The target is a type II toxin-antitoxin system RelE/ParE family toxin: MSRCTVNFTRAALKELNKPDKPLRRRILAAITLLEENPRPDGVKKLAGDENAWRIRIEDYRVLYEIHDGKLLVVIFRAAHRREVYRGR

The starting binder is a nanobody (VHH): QVQLVETGGGLVQPGGSLRLSCTASGFSFIIRILNWVRQAPGKGLEWLSGILIIFGEISYADSVKGRFTISRDNAKNTLYLQMNSLQPDDTAVYFCARTKRPDEPGSLSGIAYWGQGTQVTVSS

In silico complex, binder last:
Amino acid sequence: MSRCTVNFTRAALKELNKPDKPLRRRILAAITLLEENPRPDGVKKLAGDENAWRIRIEDYRVLYEIHDGKLLVVIFRAAHRREVYRGR
Amino acid sequence: QVQLVETGGGLVQPGGSLRLSCTASGFSFIIRILNWVRQAPGKGLEWLSGILIIFGEISYADSVKGRFTISRDNAKNTLYLQMNSLQPDDTAVYFCARTKRPDEPGSLSGIAYWGQGTQVTVSS
């Protein structure tokens, strides 16, 4: 299978820096799997957005775009489930 | 096709400094731990330093702490090792190396991919 490149928006980088170190490493491990499969089991396509996908890691939600033609995943949110419902 | 290409090795006098570079391709640089490892002549591998690229989380082996500095340039997919106060026993082939996962420890056991290495020789 073709592998995707994973990139991050500045906002997602700032959000990923908030959890304690062990938790953010576990979140990154889950994000790493998107390189091989951008639509893993348990992924959800978010209603109301043309290209917004979500995976869950513990109480955190990672939101991303998939650009299949470019083999690109762009992480644009990585926030606690309470924060992610306040917008994108 | 993970590729790690080290440059910057060479001959340097004792007390001198040298900066190694490692250009990475074939993987998402920002989500990985990258490492420097060396092998002195006739010796085993010695882990020196690692950095979790996205957060700049850095660790060093005691043997190089205070003399070596790991850093990176995310825009260039490039890892650096600044080596100061070099002594003859720092003579070695220096490897850039990548862990398989970001949640593995910065150590030899987590490394899955290796560059070709660059020779550093510290001699008068």
């Amino acid at each position: 299978m073709s592998r995707c490149t994973v990139n991050f928006t500045r906002a997602a980088l700032k959000e990923l820096n908030k959890p304690d170190k062990p938790l953010r490493r576990r979140i990154l491990a889950a994000i790493t799997l998107l390189e091989e499969n951008p639509r893993p089991d348990g992924v959800k396509k978010l209603a109301g957005d043309e290209n917004a996908w979500r995976i869950r890691i513990e109480d955190y939600r990672v939101l991303y775009e998939i650009h299949d033609g470019k083999l690109l995943v762009v992480i644009f949110r990585a926030a606690h489930r309470r924060e992610v419902y306040r917008g994108r | 096709q993970v590729q790690l290409v080290e440059t910057g090795g060479g001959l340097v006098q004792p007390g001198g400094s040298l900066r190694l570079s490692c250009t990475a391709s074939g993987f998402s640089f920002i989500i990985r731990i990258l490492n420097w490892v060396r092998q002195a002549p006739g010796k085993g591998l010695e882990w020196l330093s690692g950095i979790l690229i996205i957060f700049g989380e850095i660790s060093y082996a005691d043997s190089v702490k205070g003399r070596f500095t790991i850093s990176r340039d995310n825009a260039k997919n490039t890892l650096y090792l600044q080596m100061n106060s070099l002594q003859p026993d720092d003579t070695a082939v220096y490897f850039c190396a990548r862990t398989k996962r970001p949640d593995e420890p910065g150590s030899l056991s987590g490394i899955a991919y290796w560059g070709q290495g660059t020779q550093v020789t510290v001699s008068s």

The site combines a target strand carrying Val6 and Phe8 with a helical surface between Leu13 and Glu35. Binder CDR1 lies against the strand and target Thr32 and Glu35. CDR2 covers target Leu13, Leu16 and Leu28, and its Glu57 forms salt bridges with target Arg24 and Arg25. CDR3 rests on target Arg25, Leu28 and Ala29. Numbering is sequential along each chain and follows no antibody scheme.

All structures and binding changes here are computational predictions, not observations. Each mutant is built on and compared with the parent, meaning the best design so far.

## Mutant 1: Ser28Thr

Following Ser28Thr in CDR1, predicted affinity increases over the starting design. Like serine, threonine hydrogen-bonds to target Glu35 and the backbone of target Val6, although it loses the packing against Glu35. No added contact explains the gain; the branched side chain may steady the loop. Thr28 is carried forward.

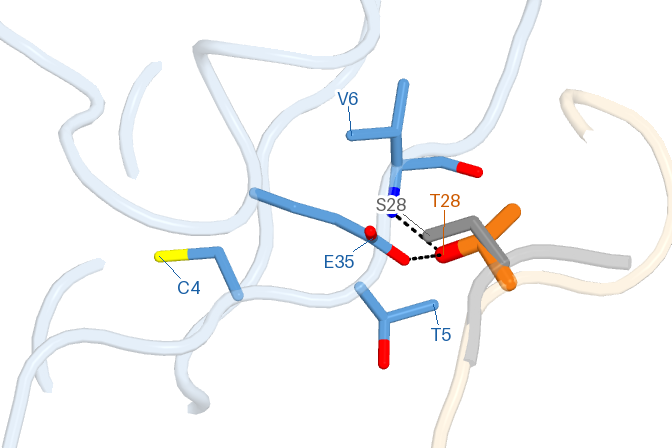
Ser28Thr with target Cys4, Thr5, Val6 and Glu35, showing the old side chain in gray, the new one in orange and target residues in blue. Each close-up shows one of several predicted models, with close polar atoms joined by dashes; the text goes by what most predictions agree on, which may be fewer bonds.

## Mutant 2: Leu52Tyr

Following Leu52Tyr in CDR2, the modelled complex is much less stable. Leucine fits against target Arg25 and Leu28, whereas tyrosine cannot be placed reliably. The larger, rigid ring may not fit that space.

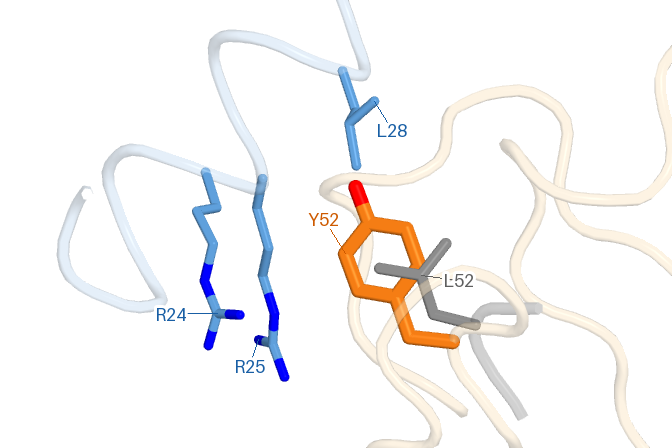
Leu52Tyr with target Arg24, Arg25 and Leu28.

## Mutant 3: Asp103Arg

Asp103Arg vs. the parent: weaker predicted binding. The CDR3 aspartate grazes target Arg25. Arginine finds no lasting contact, and binder Leu52 also loses its packing on that residue. A positive charge probably suits this basic patch poorly.

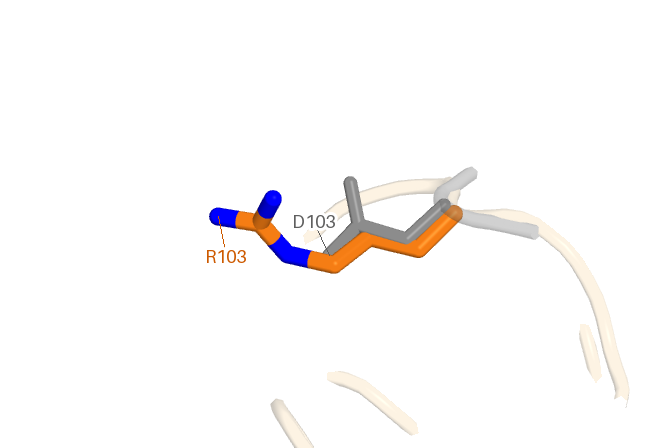
Asp103Arg, with no target residue close enough to be drawn.

## Mutant 4: Arg101Tyr

Due to Arg101Tyr in CDR3, the predicted interaction is severely undermined. Arginine brushes target Ala29 and Leu33, and tyrosine brushes target Thr32 and Leu33. Such marginal contacts do not explain so large a loss.

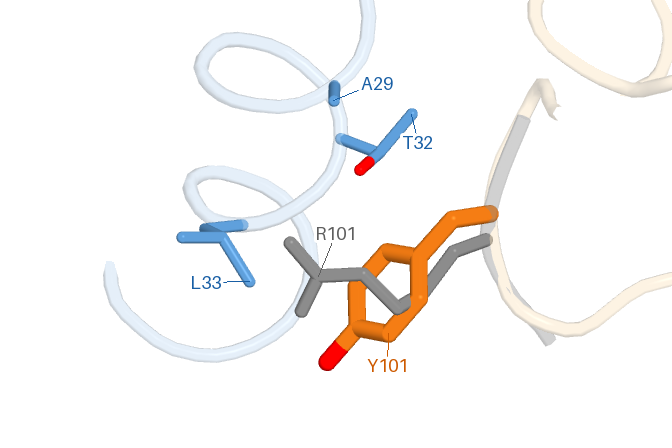
Arg101Tyr with target Ala29, Thr32 and Leu33.

## Mutant 5: Ile30Trp

Under Ile30Trp in CDR1, computed affinity goes down sharply. Isoleucine lies against the ring of target Phe8, while tryptophan has no dependable placement. Both are hydrophobic, so the likely problem is the bulk of the indole.

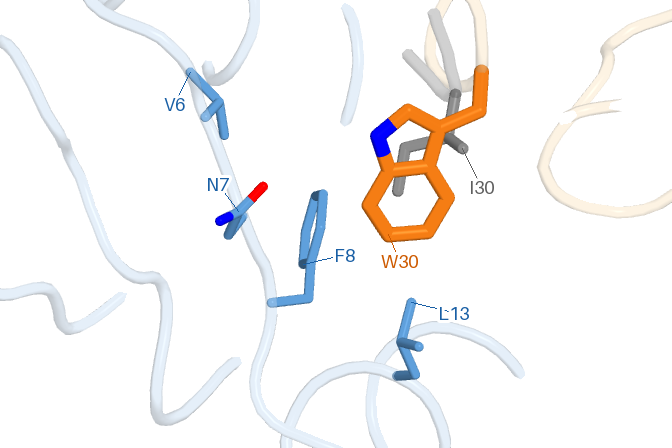
Ile30Trp with target Val6, Asn7, Phe8 and Leu13.

## Mutant 6: Phe27Arg

The takeaway for Phe27Arg: predicted binding deteriorates greatly. The CDR1 phenylalanine only skims target Glu35. Arginine packs against target Arg3 and hydrogen-bonds to its backbone, but target Glu35 loses both its bond from the binder Thr28 backbone and its packing with binder Ile31. The new contacts seem to come at the cost of how CDR1 sits.

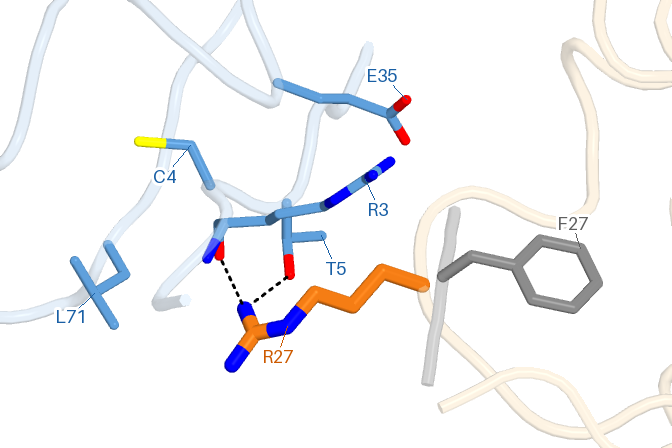
Phe27Arg with target Arg3, Cys4, Thr5, Glu35 and Leu71.

## Mutant 7: Ile31Val + Ile54Val

Following Ile31Val + Ile54Val, predicted affinity decreases relative to the parent. In CDR1, Val31 keeps target Phe8, Leu28 and Thr32 but no longer reaches Glu35. In CDR2, Ile54 packs against target Phe8, Leu13 and Leu28, whereas Val54 only grazes the leucines. Shorter side chains probably leave this surface underfilled, though the cost cannot be divided between the swaps.

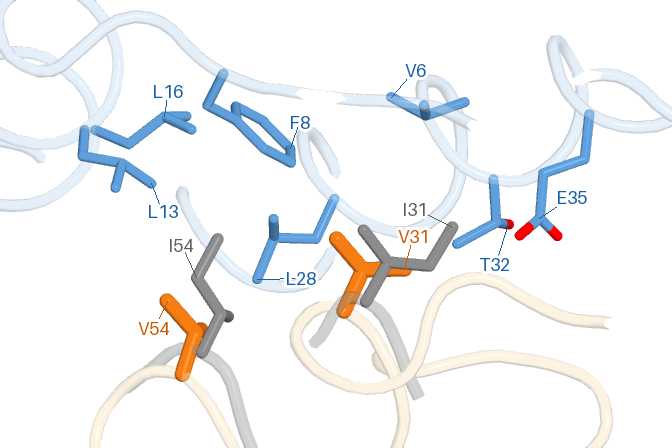
Ile31Val + Ile54Val with target Val6, Phe8, Leu13, Leu16, Leu28, Thr32 and Glu35.

## Mutant 8: Phe55Gln

Following Phe55Gln in CDR2, the modelled complex is far less stable. The ring spans target Leu16, Asn17 and Arg24, of which glutamine retains only Arg24. Binder Leu52 also comes off target Arg25. A flexible, polar amide appears to be a poor substitute for a broad hydrophobic face.

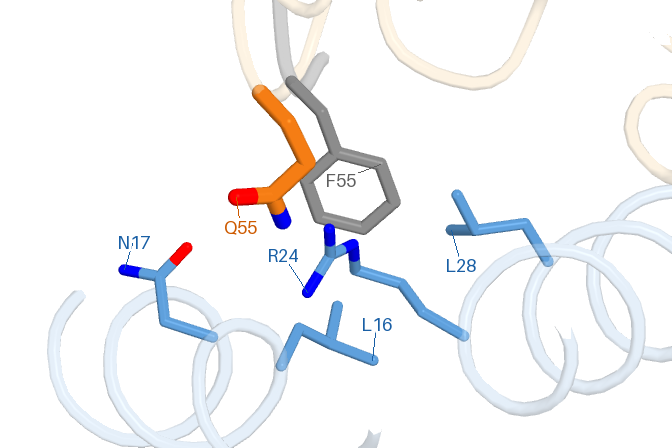
Phe55Gln with target Leu16, Asn17, Arg24 and Leu28.

## Mutant 9: Arg32Pro

Arg32Pro vs. the parent: weaker computed binding. The CDR1 arginine lies along target Thr32 and forms a salt bridge with target Glu35. Proline holds neither, and binder Ile31 loses that glutamate too. Besides removing the charge, proline may distort the loop backbone.

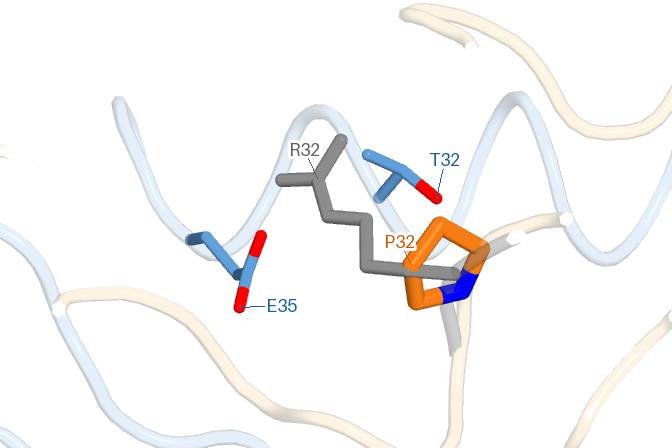
Arg32Pro with target Thr32 and Glu35.

## Mutant 10: Ile31Phe

Due to Ile31Phe, the modelled interaction is badly undermined. Isoleucine nestles among target Phe8, Leu28, Thr32 and Glu35, but the placement of phenylalanine is uncertain. This space probably cannot accommodate a wide, rigid ring.

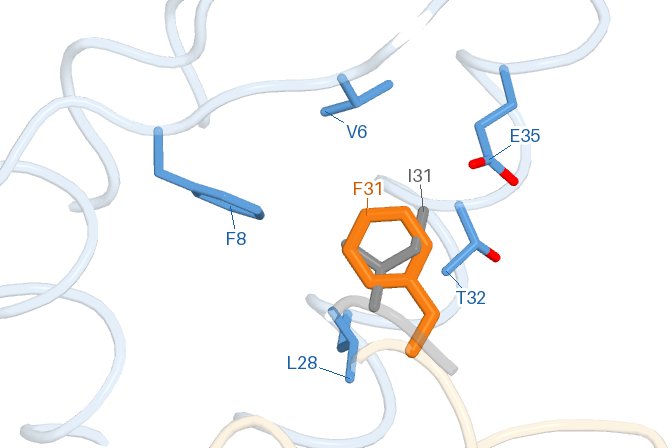
Ile31Phe with target Val6, Phe8, Leu28, Thr32 and Glu35.

## Mutant 11: Glu104Val

Under Glu104Val in CDR3, predicted affinity goes up. Despite its opposite charge, glutamate hardly engages target Arg25. With valine, the binder backbone at this position hydrogen-bonds to that arginine, so the side chain may help indirectly, by favoring a suitable loop shape. Val104 joins Thr28 in the parent.

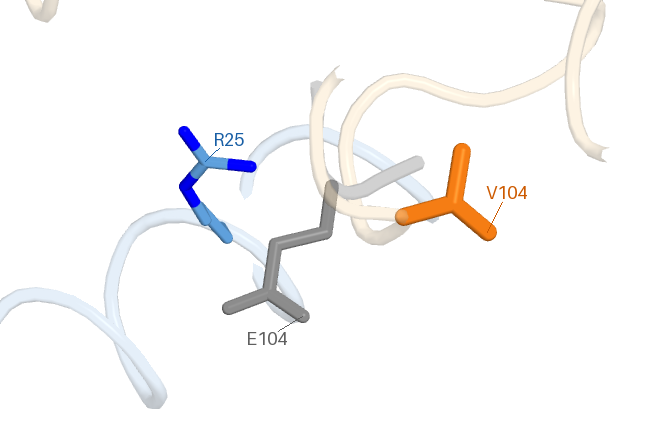
Glu104Val with target Arg25.

## Mutant 12: Thr28Ser + Ile33Trp

The takeaway for Thr28Ser + Ile33Trp in CDR1: predicted binding deteriorates. Serine keeps the hydrogen bonds to target Val6 and Glu35, and tryptophan, like isoleucine, only brushes target Arg25. That arginine, however, loses packing from binder Leu52 and hydrogen bonds from the backbones of binder Pro102 and Val104. Tryptophan may disturb its neighbors, but serine already ranks below threonine, so either swap could contribute.

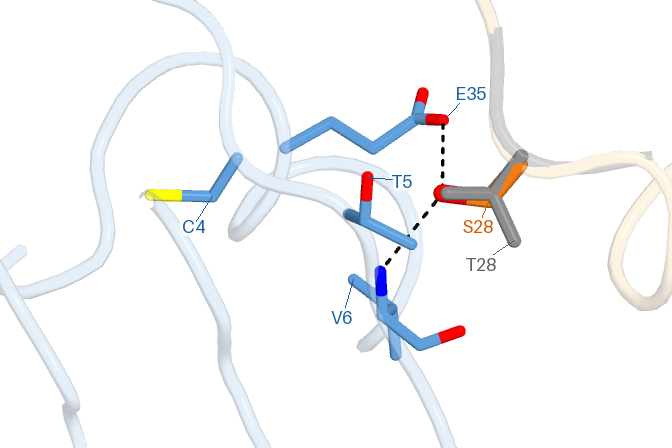
Thr28Ser with target Cys4, Thr5, Val6 and Glu35.

## Mutant 13: Gly106Phe

Following Gly106Phe in CDR3, computed affinity increases over the parent. Glycine has no persistent target contact, and phenylalanine just reaches target Arg25, while the backbone of binder Pro102 loses its hydrogen bond to that residue. These contacts leave the gain unexplained. Phe106 is carried forward.

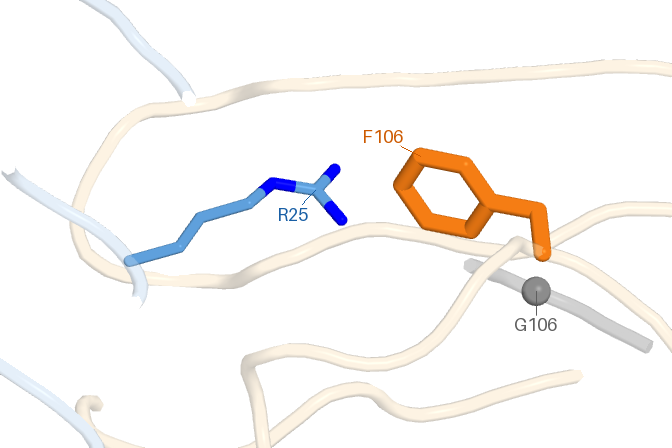
Gly106Phe with target Arg25.

## Mutant 14: Ile30Leu + Asp103Tyr

Following Ile30Leu + Asp103Tyr, the complex is predicted to be much less stable. Leu30 still meets target Phe8, and Tyr103 covers target Arg25 and Ala29 as aspartate does in the current parent. Binder Pro102, though, loses target Leu28. Altered packing or the removal of a negative charge beside target Arg25 could be responsible; the swaps are not tested separately.

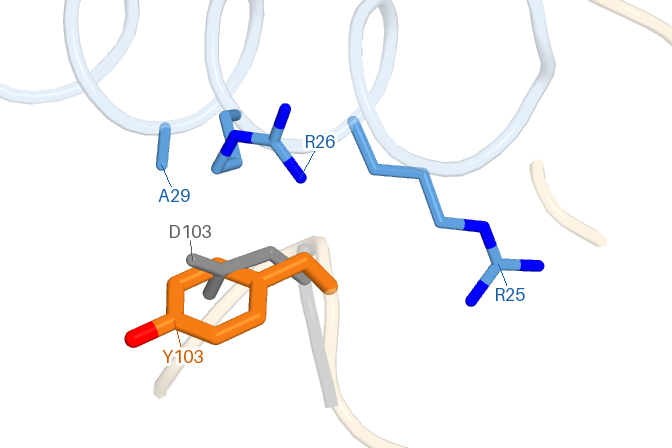
Asp103Tyr with target Arg25, Arg26 and Ala29.

## Mutant 15: Pro102Ser

Pro102Ser vs. the parent: weaker modelled binding. The CDR3 proline sits against target Leu28, Ala29 and Thr32, and serine keeps only Leu28. Binder Phe55 gains contact with that leucine, but binder Ile31 and Arg32 lose target Glu35 and Thr32, respectively. Proline probably supplies both a nonpolar surface and a stiffer loop.

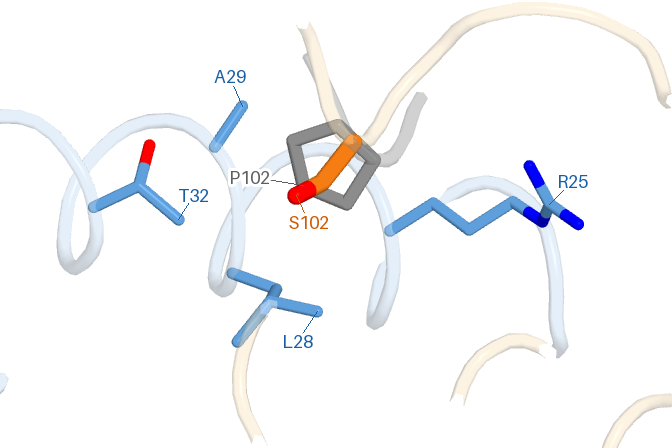
Pro102Ser with target Arg25, Leu28, Ala29 and Thr32.

## Mutant 16: Leu52Asp + Asp103Lys

Due to Leu52Asp + Asp103Lys, the predicted interaction is heavily undermined. In the parent, Leu52 contacts target Arg25 and Leu28, and Asp103 contacts target Arg25 and Ala29. Neither replacement can be positioned with confidence. A carboxylate at a nonpolar contact and a lysine beside an arginine are both plausible liabilities.

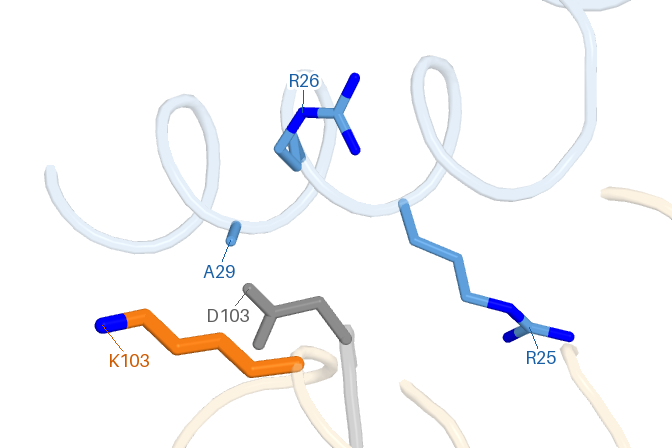
Asp103Lys with target Arg25, Arg26 and Ala29.

## Mutant 17: Ile31Met + Arg32Tyr

Under Ile31Met + Arg32Tyr in CDR1, expected affinity goes up. Methionine retains target Phe8, Leu28, Thr32 and Glu35 and extends to target Val6, perhaps because its flexible chain fits where a ring does not. Tyrosine stays against target Thr32 and replaces the salt bridge to target Glu35 with packing and a hydrogen bond. The gain belongs to the pair, and both swaps enter the parent.

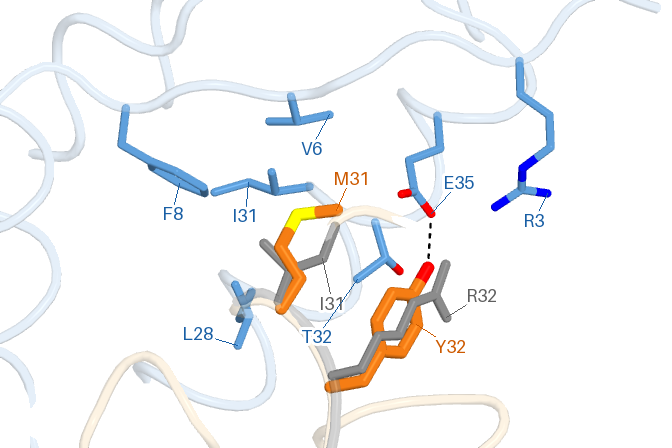
Ile31Met + Arg32Tyr with target Arg3, Val6, Phe8, Leu28, Ile31, Thr32 and Glu35.

## Mutant 18: Met31Gly + Pro102Thr

The takeaway for Met31Gly + Pro102Thr: computed binding deteriorates steeply. Glycine reduces methionine's broad packing to faint contact with target Leu28 and Thr32. Threonine keeps proline's packing on target Leu28 but not on Ala29 or Thr32, and hydrogen-bonds to the target backbone at Arg25 and Ala29. Binder Asp103 gains target Arg26, and the binder Val104 backbone regains a bond to target Arg25 that this parent lacks. The added contacts apparently cannot repay the lost packing.

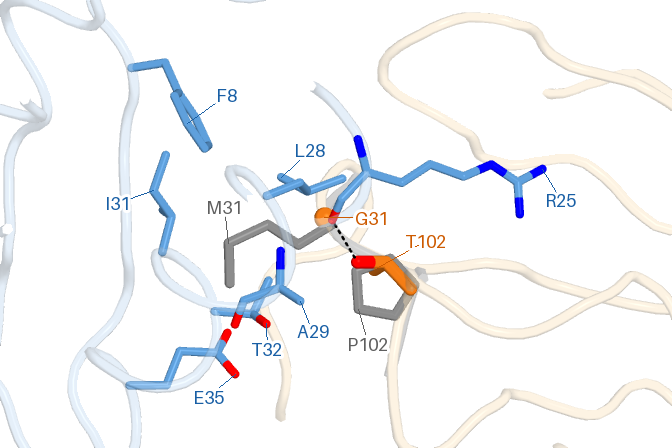
Met31Gly + Pro102Thr with target Phe8, Arg25, Leu28, Ala29, Ile31, Thr32 and Glu35.

## Mutant 19: Tyr32Gln

Following Tyr32Gln, predicted affinity decreases relative to the parent. Tyrosine rests on target Thr32 and Glu35 and hydrogen-bonds to the latter. Glutamine makes no stable contact, and binder Thr28 loses its packing on target Val6. The ability to donate a hydrogen bond seems insufficient without the reach and packing of tyrosine or arginine.

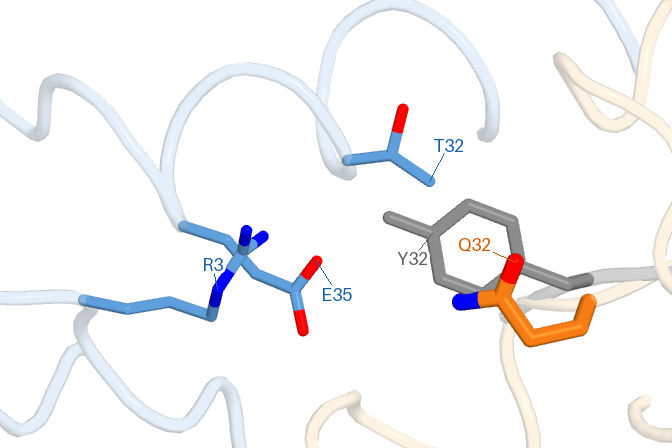
Tyr32Gln with target Arg3, Thr32 and Glu35.

## Best design and what the target favors

Mutant 17 ranks highest, far above the start, and its interface is predicted with confidence. It carries Ser28Thr + Ile31Met + Arg32Tyr + Glu104Val + Gly106Phe.

Final sequence: QVQLVETGGGLVQPGGSLRLSCTASGFTFIMYILNWVRQAPGKGLEWLSGILIIFGEISYADSVKGRFTISRDNAKNTLYLQMNSLQPDDTAVYFCARTKRPDVPFSLSGIAYWGQGTQVTVSS

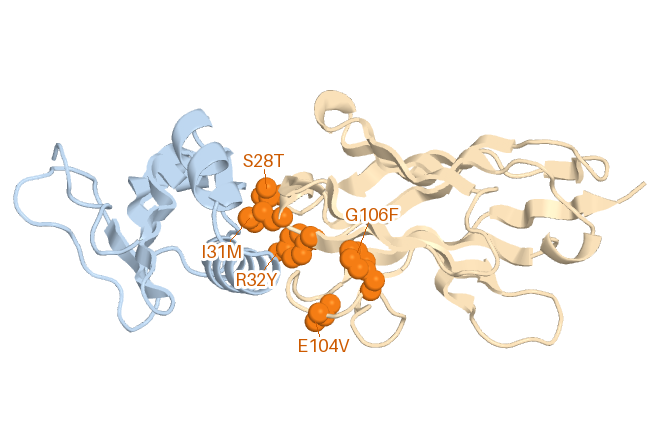
The whole final complex, with the target in pale blue, the binder in pale orange and side chains that differ from the start as orange spheres.

The predictions favor closely fitted hydrophobic cover over target Phe8, Leu13, Leu16 and Leu28. On the binder, that means medium-sized, nonaromatic side chains at 30, 31, 52 and 54, phenylalanine at 55 and proline at 102. Aromatic rings at 30, 31 or 52 are strongly disfavored, and mutants that shrink these contact residues or make them polar also rank lower.

Around that core, target Glu35 is best served by binder Thr28 and a long hydrogen-bond donor at 32, with Tyr32 alongside Met31 the best combination tried. The basic patch at target Arg24 and Arg25 is met by binder Glu57, which is never varied, and Asp103. Nearby, binder Val104 and Phe106 are favored despite little side-chain contact. The predictions argue against a positive charge at binder 103, proline or glutamine at 32, and treating lightly contacting positions as free to change, since the swaps at binder Phe27 and Arg101 both carry large predicted costs.